# Swaps in a nanobody against a Fibrobacter cytoplasmic protein

The target is a cytoplasmic protein from an unclassified Fibrobacter, or possibly one domain of it.

Target sequence: MTILLYMNFDELHKLSFKNRGVLSTATQCGCFYCKRLFAPSEITEWTDDGEETALCPYCSIDSVIPNLDNTLNAELLETMNQKFF

Starting nanobody, numbered sequentially along the chain: QVQLVESGGGLVQAGGSLRLSCAASRSHLIGYTVGWYRQAPGKQRELVADIENKNNTDYADSVKGRFTIARDNAKNTAYLQMNSLKPEDTAVYYCNAGRPYREGADLWGQGTQVTVSS

Co-folded model of the target and the binder:
């Protein structure tokens, strides 16, 4: 089934910034630099002035995005990686 | 606190060269567009050059052919090679780093003085 996910990749990129709040309610997230999926509870380091932006626990790059509405998967992370890296 | 640190500024005679370096501390430049801005006394800060994560570059018309921006992600550093310097290049040069869709959250260095004497 091709439910068209209307999320713009640019908007997904925006979710990698100041995302402590949204990550606190998510059960899964992923990094679009190293393309790993993981639980938000694995995040131990945060950056920016307010410590509100997650660093990936595996590669340390600030490219962590939450799984919203079950849209996050390995293919989405691969596409995001190719678009932004 | 994340900071960008510039180095390589100084006094140089017209026609000379300088290489500015911008090193990030406590952050990675992977994914960032790195730019150099300059501000001369009484003037507004202006973009000199930037380089995107995918190495696309852009230059102000006044420096094209004389300045070259480069990045080395393994060293977490960006460079501005400035050749054929002119007195009008005299300014404080600032390193800037930003990511897409993060309005108002760019990282800035403290600046380094470049003075070109005639």
């Amino acid at each position: 089934m091709t439910i068209l996910l209307y999320m713009n990749f640019d908007e997904l990129h925006k979710l990698s910034f100041k995302n402590r709040g949204v990550l606190s309610t998510a059960t899964q997230c992923g990094c679009f630099y190293c393309k790993r999926l993981f639980a938000p509870s694995e995040i131990t380091e945060w950056t920016d002035d307010g410590e509100e932006t997650a660093l990936c626990p595996y590669c340390s790059i600030d490219s962590v995005i939450p799984n919203l509405d079950n849209t996050l998967n390995a293919e989405l992370l691969e596409t995001m990686n190719q678009k932004f890296f | 606190q994340v900071q960008l640190v510039e180095s390589g500024g100084g006094l140089v005679q017209a026609g000379g060269s300088l290489r500015l370096s911008c090193a990030a501390s406590r952050s990675h430049l992977i994914g960032y567009t790195v730019g150099w801005y300059r501000q001369a006394p009484g003037k507004q800060r202006e973009l000199v050059a930037d380089i995107e994560n995918k190495n696309n570059t852009d230059y102000a018309d006044s420096v094209k052919g004389r300045f070259t921006i480069a990045r080395d992600n393994a060293k977490n550093t960006a460079y501005l090679q400035m050749n054929s310097l002119k007195p009008e290049d005299t300014a404080v040069y600032y390193c800037n780093a930003g990511r897409p869709y993060r309005e108002g959250a760019d990282l800035w260095g403290q600046g380094t003085q470049v003075t070109v004497s005639s």

All structures and binding outcomes here are computed predictions, not measurements.

## Asp58 to Asn, Asp106 to Asn

Q: Does the mutant with Asp58 to Asn in CDR2 and Asp106 to Asn in CDR3 bind less well than the starting nanobody?

A: No, it is predicted to bind better, and it becomes the best design so far. Neither position holds a steady target contact before or after, although nanobody Tyr32 now packs against target Asp62. Removing two negative charges may ease the approach to the target's acidic residues, but the contacts offer no direct explanation.

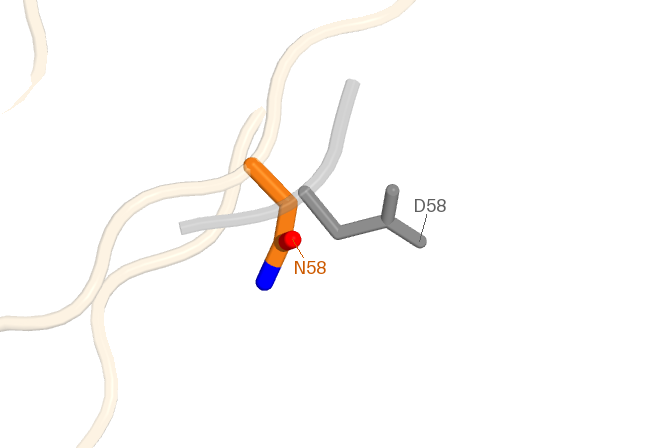
Asp58 to Asn, with no target residue near enough to draw; close-ups show old side chains in gray, new ones in orange and target residues in blue. Here and below, any dashes link polar atoms that lie close in one sampled model; the description keeps to bonds found in a majority of the models.

## Ile30 to Val, Tyr32 to Thr, Asn53 to Tyr

Q: Do Ile30 to Val and Tyr32 to Thr in CDR1, with Asn53 to Tyr in CDR2, improve recognition of the target?

A: Yes, predicted recognition improves, and all three swaps join the best design so far. Val30 keeps isoleucine's hydrophobic contacts with target Tyr33, Ile61 and Phe85, while Thr32 gives up a hydrogen bond and packing with target Asp62. Tyr53 rests against target Phe84, whose backbone the asparagine hydrogen-bonded. Among other adjustments, target His13 loses a hydrogen bond with nanobody Arg99 and gains one with the backbone of nanobody Pro100. The new aromatic pairing plausibly helps, but no swap can be credited alone.

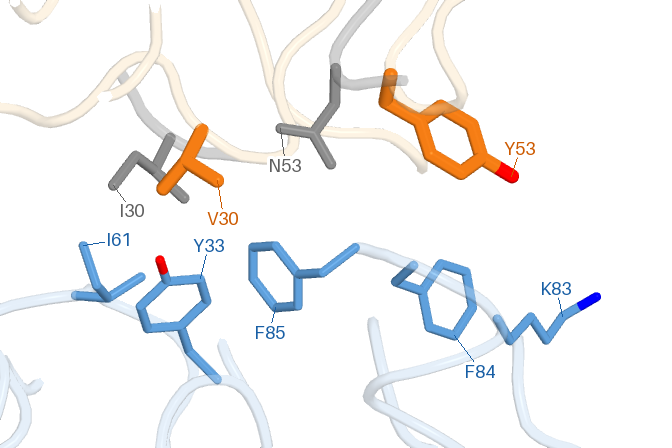
Ile30 to Val and Asn53 to Tyr, with target Tyr33, Ile61, Lys83, Phe84 and Phe85.

## His28 to Leu, Gly31 to Ile, Tyr101 to Leu

Q: What happens to binding with His28 to Leu and Gly31 to Ile in CDR1, plus Tyr101 to Leu in CDR3?

A: It is predicted to fall sharply, and the swaps are dropped. The mutant cannot be placed reliably, so only the old contacts can guide us. His28 lies against target Ile61, and Gly31 grazes target Phe84 and Phe85. Tyr101 hydrogen-bonds to target Asp10 and packs against target Asp10, His13, Lys14 and Phe84. Leucine offers neither its hydroxyl nor its broad ring.

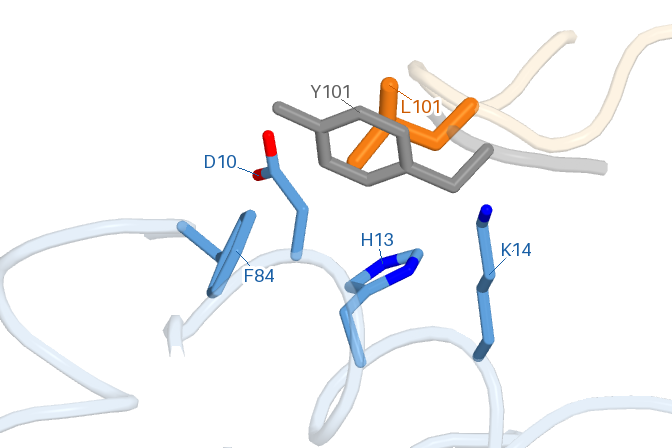
Tyr101 to Leu, with target Asp10, His13, Lys14 and Phe84.

## Lys54 to Thr, Pro100 to His

Q: Relative to the best design so far, would Lys54 to Thr in CDR2 and Pro100 to His in CDR3 raise or lower binding?

A: Lower it greatly, by prediction, so neither is kept. Lys54 hydrogen-bonds to the backbone of target Gln82 and lies along target Lys83 and Phe84, whereas the shorter threonine makes no lasting contact. His100 retains the backbone hydrogen bond to target His13 but loses proline's packing with target His13 and Phe84. Nanobody Tyr101 also parts from that phenylalanine.

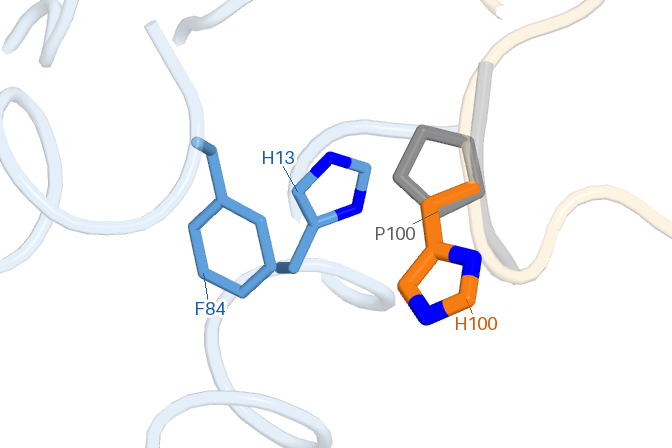
Pro100 to His, with target His13 and Phe84.

## Tyr53 to Ser, Gly98 to Asp, Ala105 to Gln

Q: Does the mutant with Tyr53 to Ser, plus Gly98 to Asp and Ala105 to Gln in CDR3, bind less well than the best design so far?

A: Yes, far less well in the prediction, and it is set aside. Packing of Tyr53 against target Phe84 and of Ala105 against target Phe17 dwindles to glancing contact. Position 98 has no steady partner either way, but its nanobody neighbors suffer: Arg99 loses packing with target Asp62, and Pro100 releases target His13. Replacing a flexible glycine may distort the loop.

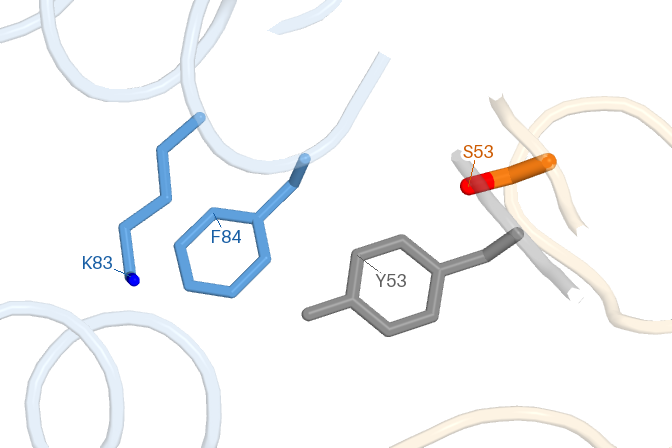
Tyr53 to Ser, with target Lys83 and Phe84.

## Tyr53 to Lys, Tyr101 to Ser

Q: Do Tyr53 to Lys and Tyr101 to Ser confer improved recognition?

A: No, modelled recognition worsens greatly, and both tyrosines stay. The nanobody shifts, and Lys53 only brushes target Phe84 and its neighbors. Ser101 leaves tyrosine's site by target Asp10 to lie against target Ser16, Phe17 and Asp62, hydrogen-bonding to the last. New hydrogen bonds apparently do not repay the lost aromatic packing.

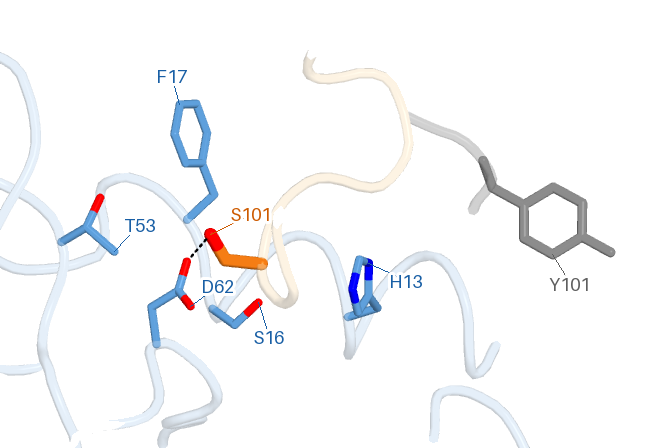
Tyr101 to Ser, with the old nanobody laid onto the new pose near target His13, Ser16, Phe17 and Asp62.

## Val30 to Ile, Asn56 to Glu

Q: What happens to binding with Val30 to Ile in CDR1 and Asn56 to Glu in CDR2?

A: It is expected to stay about the same, so the best design so far stands. Ile30 keeps valine's contacts with target Tyr33 and Phe85, though not target Ile61. Position 56 engages nothing steadily in either form. The hydrophobic patch seems to accept either branched side chain.

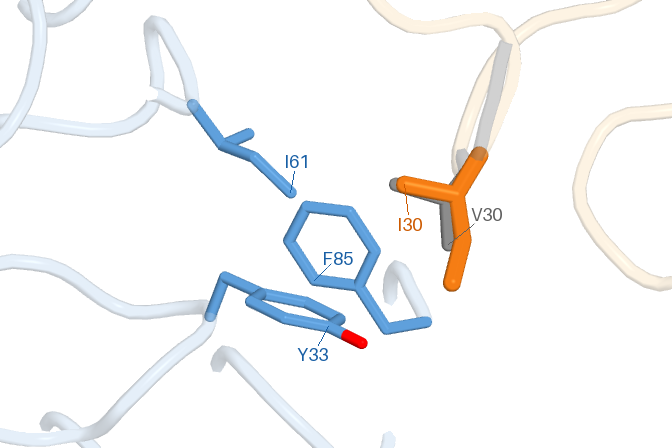
Val30 to Ile, with target Tyr33, Ile61 and Phe85.

## Thr32 to Tyr, Ala105 to Glu

Q: Would Thr32 to Tyr and Ala105 to Glu be expected to raise or lower binding?

A: Lower it, by a wide predicted margin, and neither is adopted. The restored Tyr32, like threonine, finds no steady partner. Glu105 only skims target Phe17, and a carboxylate is probably a poor substitute for a methyl beside that ring. Nanobody His28 and Arg99 gain hydrogen bonds to target Asp62, but Arg99 stops packing there.

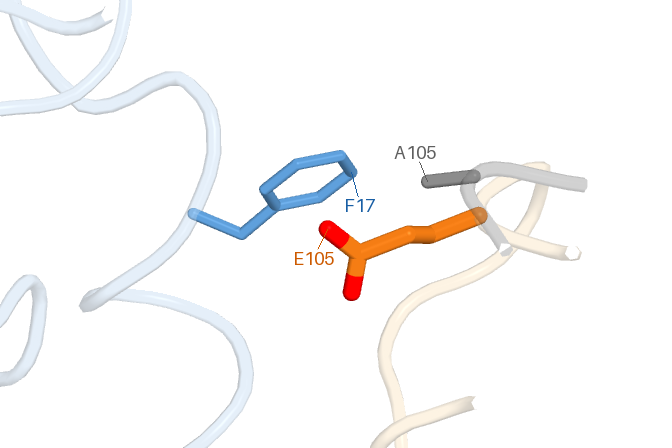
Ala105 to Glu, with target Phe17.

## Arg99 to Pro, Tyr101 to Lys

Q: Does the CDR3 mutant with Arg99 to Pro and Tyr101 to Lys bind less well than the best design so far?

A: Yes, predicted binding is much weaker, and the mutant is discarded. No trustworthy complex emerges. Proline cannot reproduce Arg99's salt bridge with target Asp62, and it constrains the backbone. Lysine could in principle pair with target Asp10, but lacks the ring that Tyr101 sets against target His13 and Phe84.

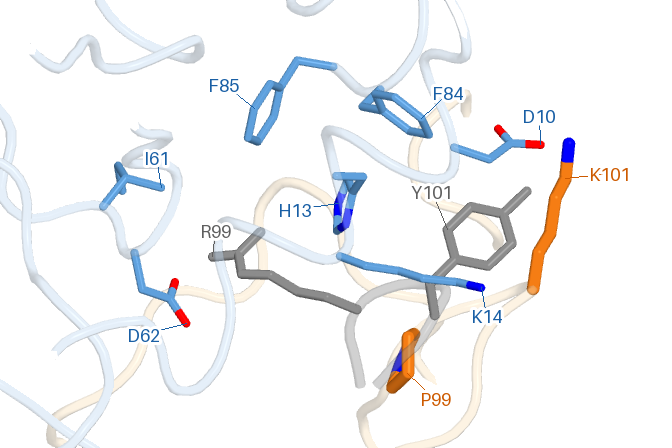
Arg99 to Pro and Tyr101 to Lys, laid onto the earlier pose near target Asp10, His13, Asp62 and Phe84.

## Tyr53 to Trp, Lys54 to Glu

Q: Do Tyr53 to Trp and Lys54 to Glu improve recognition?

A: No, computed recognition is far poorer, so CDR2 stays as it is. Trp53 trades target Phe84 for packing and a hydrogen bond with target Phe85. Glu54 loses lysine's hold on target Gln82, Lys83 and Phe84. A carboxylate cannot donate a hydrogen bond to a backbone carbonyl, which may account for part of the loss.

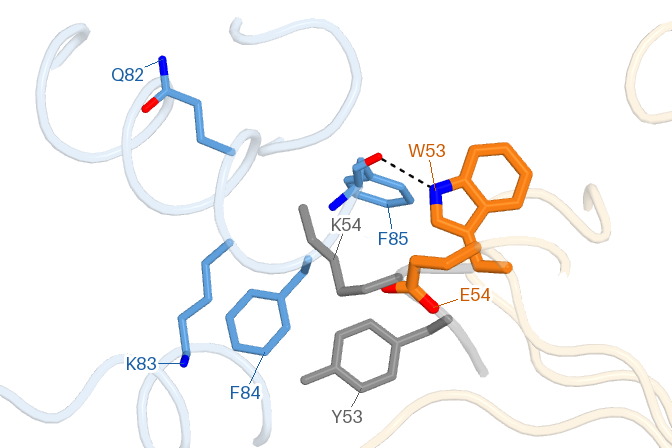
Tyr53 to Trp and Lys54 to Glu, with target Gln82, Lys83, Phe84 and Phe85.

## Gly31 to Asp, Tyr53 to Ser, Arg102 to Phe

Q: What happens to binding with Gly31 to Asp, Tyr53 to Ser and, in CDR3, Arg102 to Phe?

A: It drops steeply in the prediction, and nothing is carried forward. The mutant's placement is uncertain. Before the swap, Arg102 forms a salt bridge with target Asp62, hydrogen-bonds to target Ser16 and both residues' backbones, and leans on target Phe17. Phenylalanine can supply none of those polar links. The other swaps add a charge and remove a ring near target Phe84, so blame may be shared.

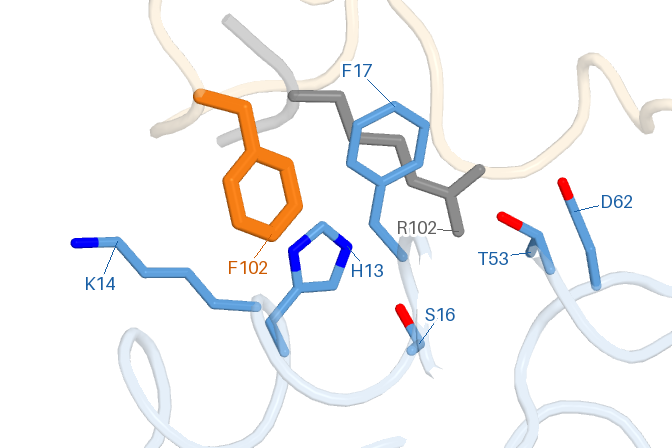
Arg102 to Phe, with target His13, Ser16, Phe17 and Asp62.

## Arg99 to Met, Tyr101 to Lys

Q: Relative to the best design so far, would Arg99 to Met and Tyr101 to Lys raise or lower binding?

A: Lower it severely, the prediction says, and both are rejected. No dependable binding mode appears. Methionine is long and flexible, but has no charge for target Asp62. Since Lys101 again replaces the tyrosine by target Asp10, we cannot separate the cost of losing the salt bridge.

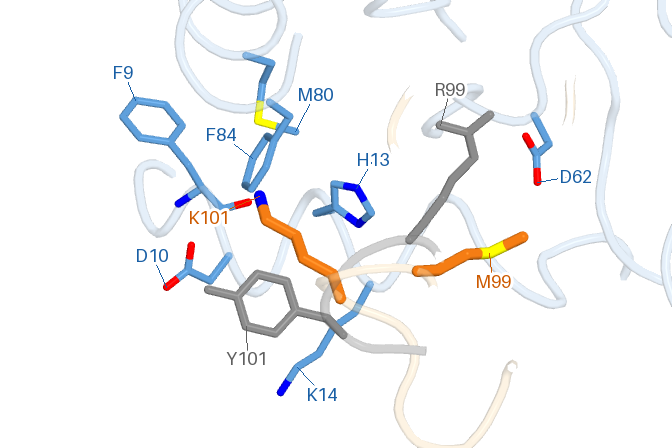
Arg99 to Met and Tyr101 to Lys, laid onto the earlier pose near target Asp10, His13, Lys14, Asp62 and Phe84.

## Val30 to Ile, Gly31 to Asp, Ala105 to Arg

Q: Does the mutant with Val30 to Ile, Gly31 to Asp and Ala105 to Arg bind less well?

A: Yes, it is predicted to bind far less well and is not kept. Its position on the target is unresolved. Ile30 appears tolerated in an earlier mutant, so suspicion falls on the two charges, which replace tiny residues beside aromatic rings: Gly31 by target Phe84 and Phe85, and Ala105 by target Phe17.

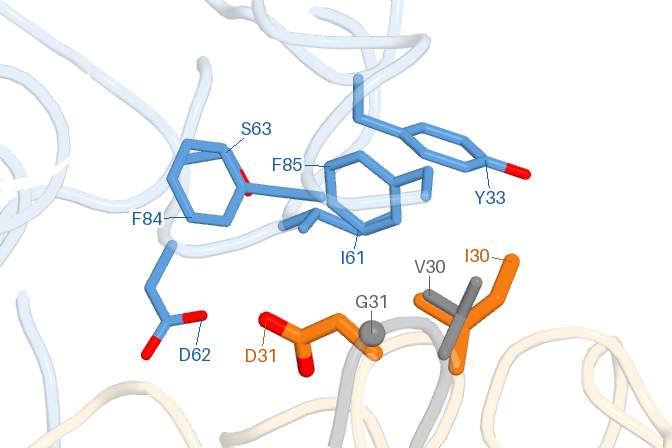
Val30 to Ile and Gly31 to Asp, with target Tyr33, Ile61, Asp62, Phe84 and Phe85.

## His28 to Asp, Arg99 to Gln, Ala105 to Leu

Q: Do His28 to Asp, Arg99 to Gln and Ala105 to Leu confer improved recognition?

A: No, predicted recognition falls a long way, and the swaps are dropped. Without a reliable complex, we reason from the old contacts. Asp28 brings charge to a position facing the hydrophobic target Ile61, Gln99 cannot form a salt bridge with target Asp62, and Leu105 adds bulk by target Phe17. Any could contribute.

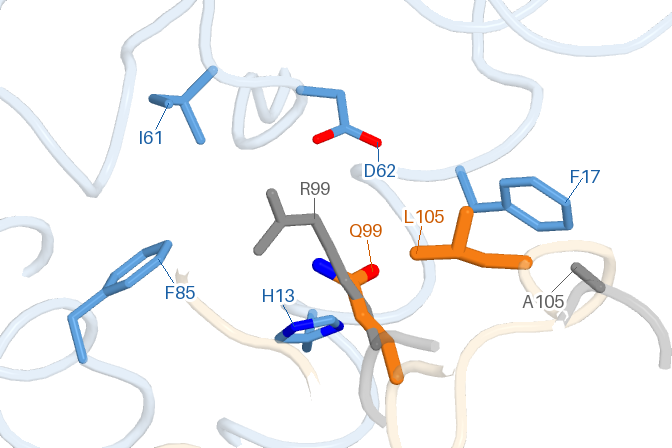
Arg99 to Gln and Ala105 to Leu, laid onto the earlier pose near target His13, Phe17, Ile61 and Asp62.

## Gly31 to Arg, Arg102 to Gly

Q: What happens to binding with Gly31 to Arg and Arg102 to Gly?

A: It is expected to plunge, so neither swap stays. The prediction settles on no firm arrangement. Gly102 removes the side chain linking target Ser16, Phe17 and Asp62, while Arg31 may crowd target Phe84 and Phe85. Net charge is unchanged, which suggests that where the arginine sits matters.

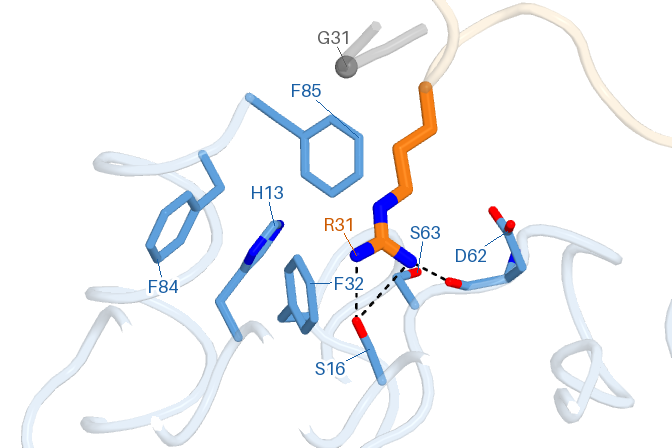
Gly31 to Arg, with target His13, Asp62, Ser63, Phe84 and Phe85.

## Val30 to Met, Ala105 to Ile

Q: Would Val30 to Met and Ala105 to Ile be expected to raise or lower binding?

A: A large decrease is predicted, and the best design so far holds. The mutant finds no convincing fit. Both swaps remain hydrophobic but enlarge side chains that already touch the target: Val30 at target Tyr33, Ile61 and Phe85, and Ala105 at target Phe17. One or both sites may lack spare room.

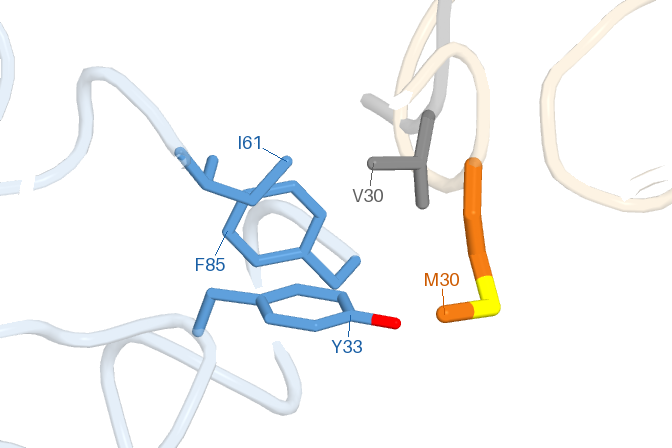
Val30 to Met, with target Tyr33, Ile61 and Phe85.

## Arg102 to Gln, Ala105 to Leu

Q: Does the mutant with Arg102 to Gln and Ala105 to Leu bind less well than the best design so far?

A: Yes, much less well as modelled, and it is set aside. Both new side chains still meet target Phe17, and Gln102 keeps a hydrogen bond to target Ser16, but arginine's links to target Asp62 vanish. Nanobody Tyr101 also loses its hydrogen bond to target Asp10 and its packing with target His13. The missing charge, the added bulk or both may unsettle CDR3.

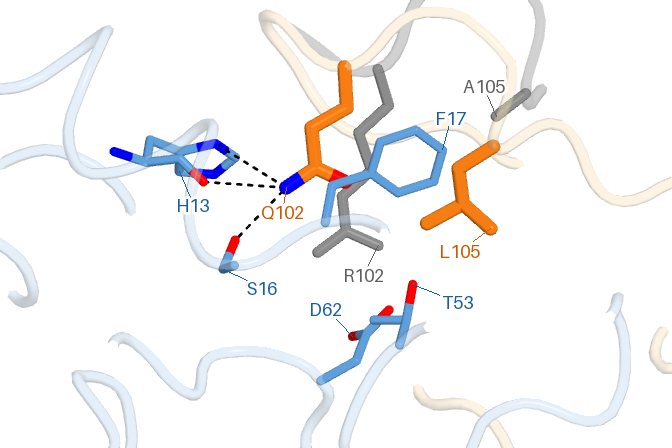
Arg102 to Gln and Ala105 to Leu, with target His13, Ser16, Phe17 and Asp62.

## Gly31 to Leu, Ala105 to Ile

Q: Do Gly31 to Leu and Ala105 to Ile improve recognition?

A: No, computed recognition is much worse, and neither is retained. The nanobody moves, leaving both new side chains without steady partners and costing position 105 its contact with target Phe17. Nanobody His28 slides from target Ile61 to target Thr47, Leu55 and Asp62, and nanobody Tyr53 leaves target Phe84. Extra bulk seems to displace the binder.

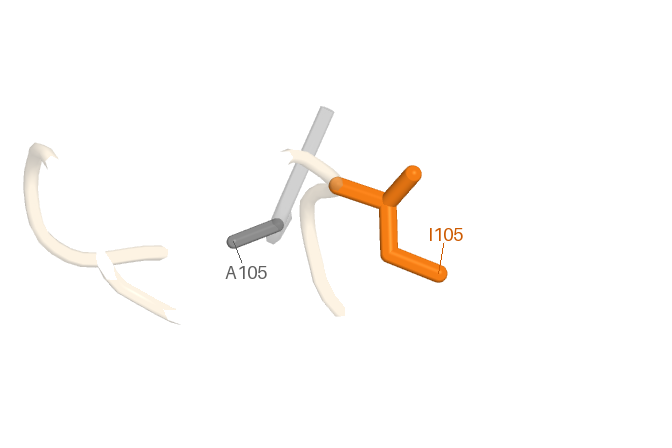
Ala105 to Ile, with the old nanobody laid onto the new pose and no target residue near enough to draw.

## Arg26 to Ile, Gly31 to Ala, Ala105 to Thr

Q: What happens to binding with Arg26 to Ile and Gly31 to Ala in CDR1, plus Ala105 to Thr?

A: Predicted binding goes far down, and the swaps are discarded. No credible placement is found. Even modest growth at position 31, near target Phe84 and Phe85, or at 105, against target Phe17, may be too much. Arg26 only brushes target Thr47, but its loss could matter too.

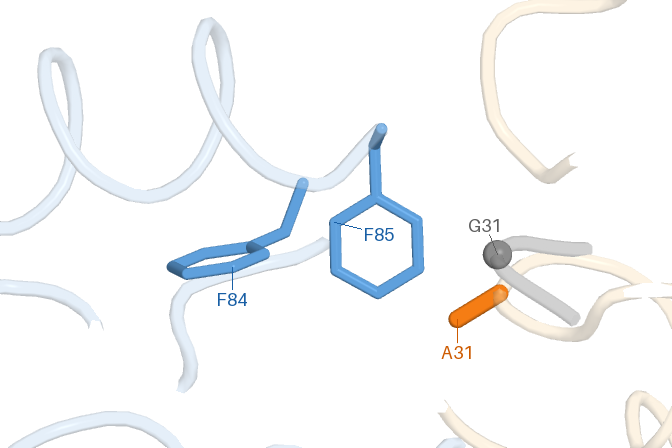
Gly31 to Ala, laid onto the earlier pose near target Phe84 and Phe85.

## What this target wants from a binder

The best design overall carries Ile30 to Val, Tyr32 to Thr, Asn53 to Tyr, Asp58 to Asn and Asp106 to Asn. It is predicted to bind far better than the start, through a confidently modelled interface.

Final sequence: QVQLVESGGGLVQAGGSLRLSCAASRSHLVGTTVGWYRQAPGKQRELVADIEYKNNTNYADSVKGRFTIARDNAKNTAYLQMNSLKPEDTAVYYCNAGRPYREGANLWGQGTQVTVSS

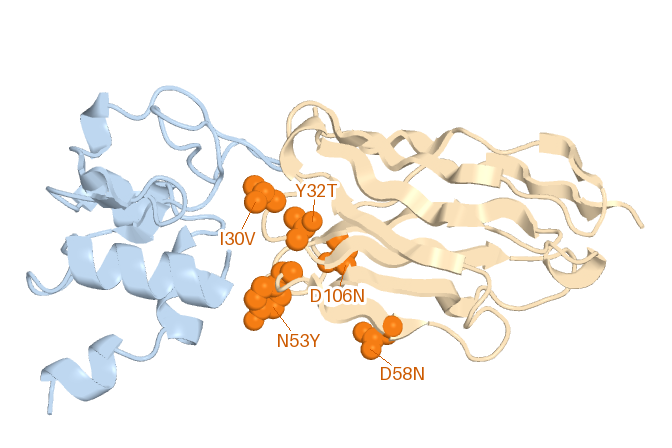
The whole final complex, with the target pale blue, the nanobody pale orange and side chains that differ from the start as orange spheres.

Every mutant combines swaps, so preferences at single positions are inferences. In CDR3, the predictions favor Arg99 and Arg102 for salt bridges with target Asp62, Pro100 against target His13 and Phe84, and Tyr101, whose ring packs there too while it hydrogen-bonds to target Asp10. Little Ala105 suits target Phe17.

In CDR2, they favor Tyr53 against target Phe84 and a long hydrogen-bond donor, Lys54, reaching the backbone of target Gln82. In CDR1, they favor His28 by target Ile61, valine or isoleucine at 30 against target Tyr33 and Phe85, and glycine at 31. Outside the steady contacts, they prefer the pair of asparagines at nanobody positions 58 and 106 to aspartates.

The predictions argue against enlarging nanobody Gly31 or Ala105, removing the positive charges at 54, 99 or 102, or replacing the tyrosines at 53 and 101.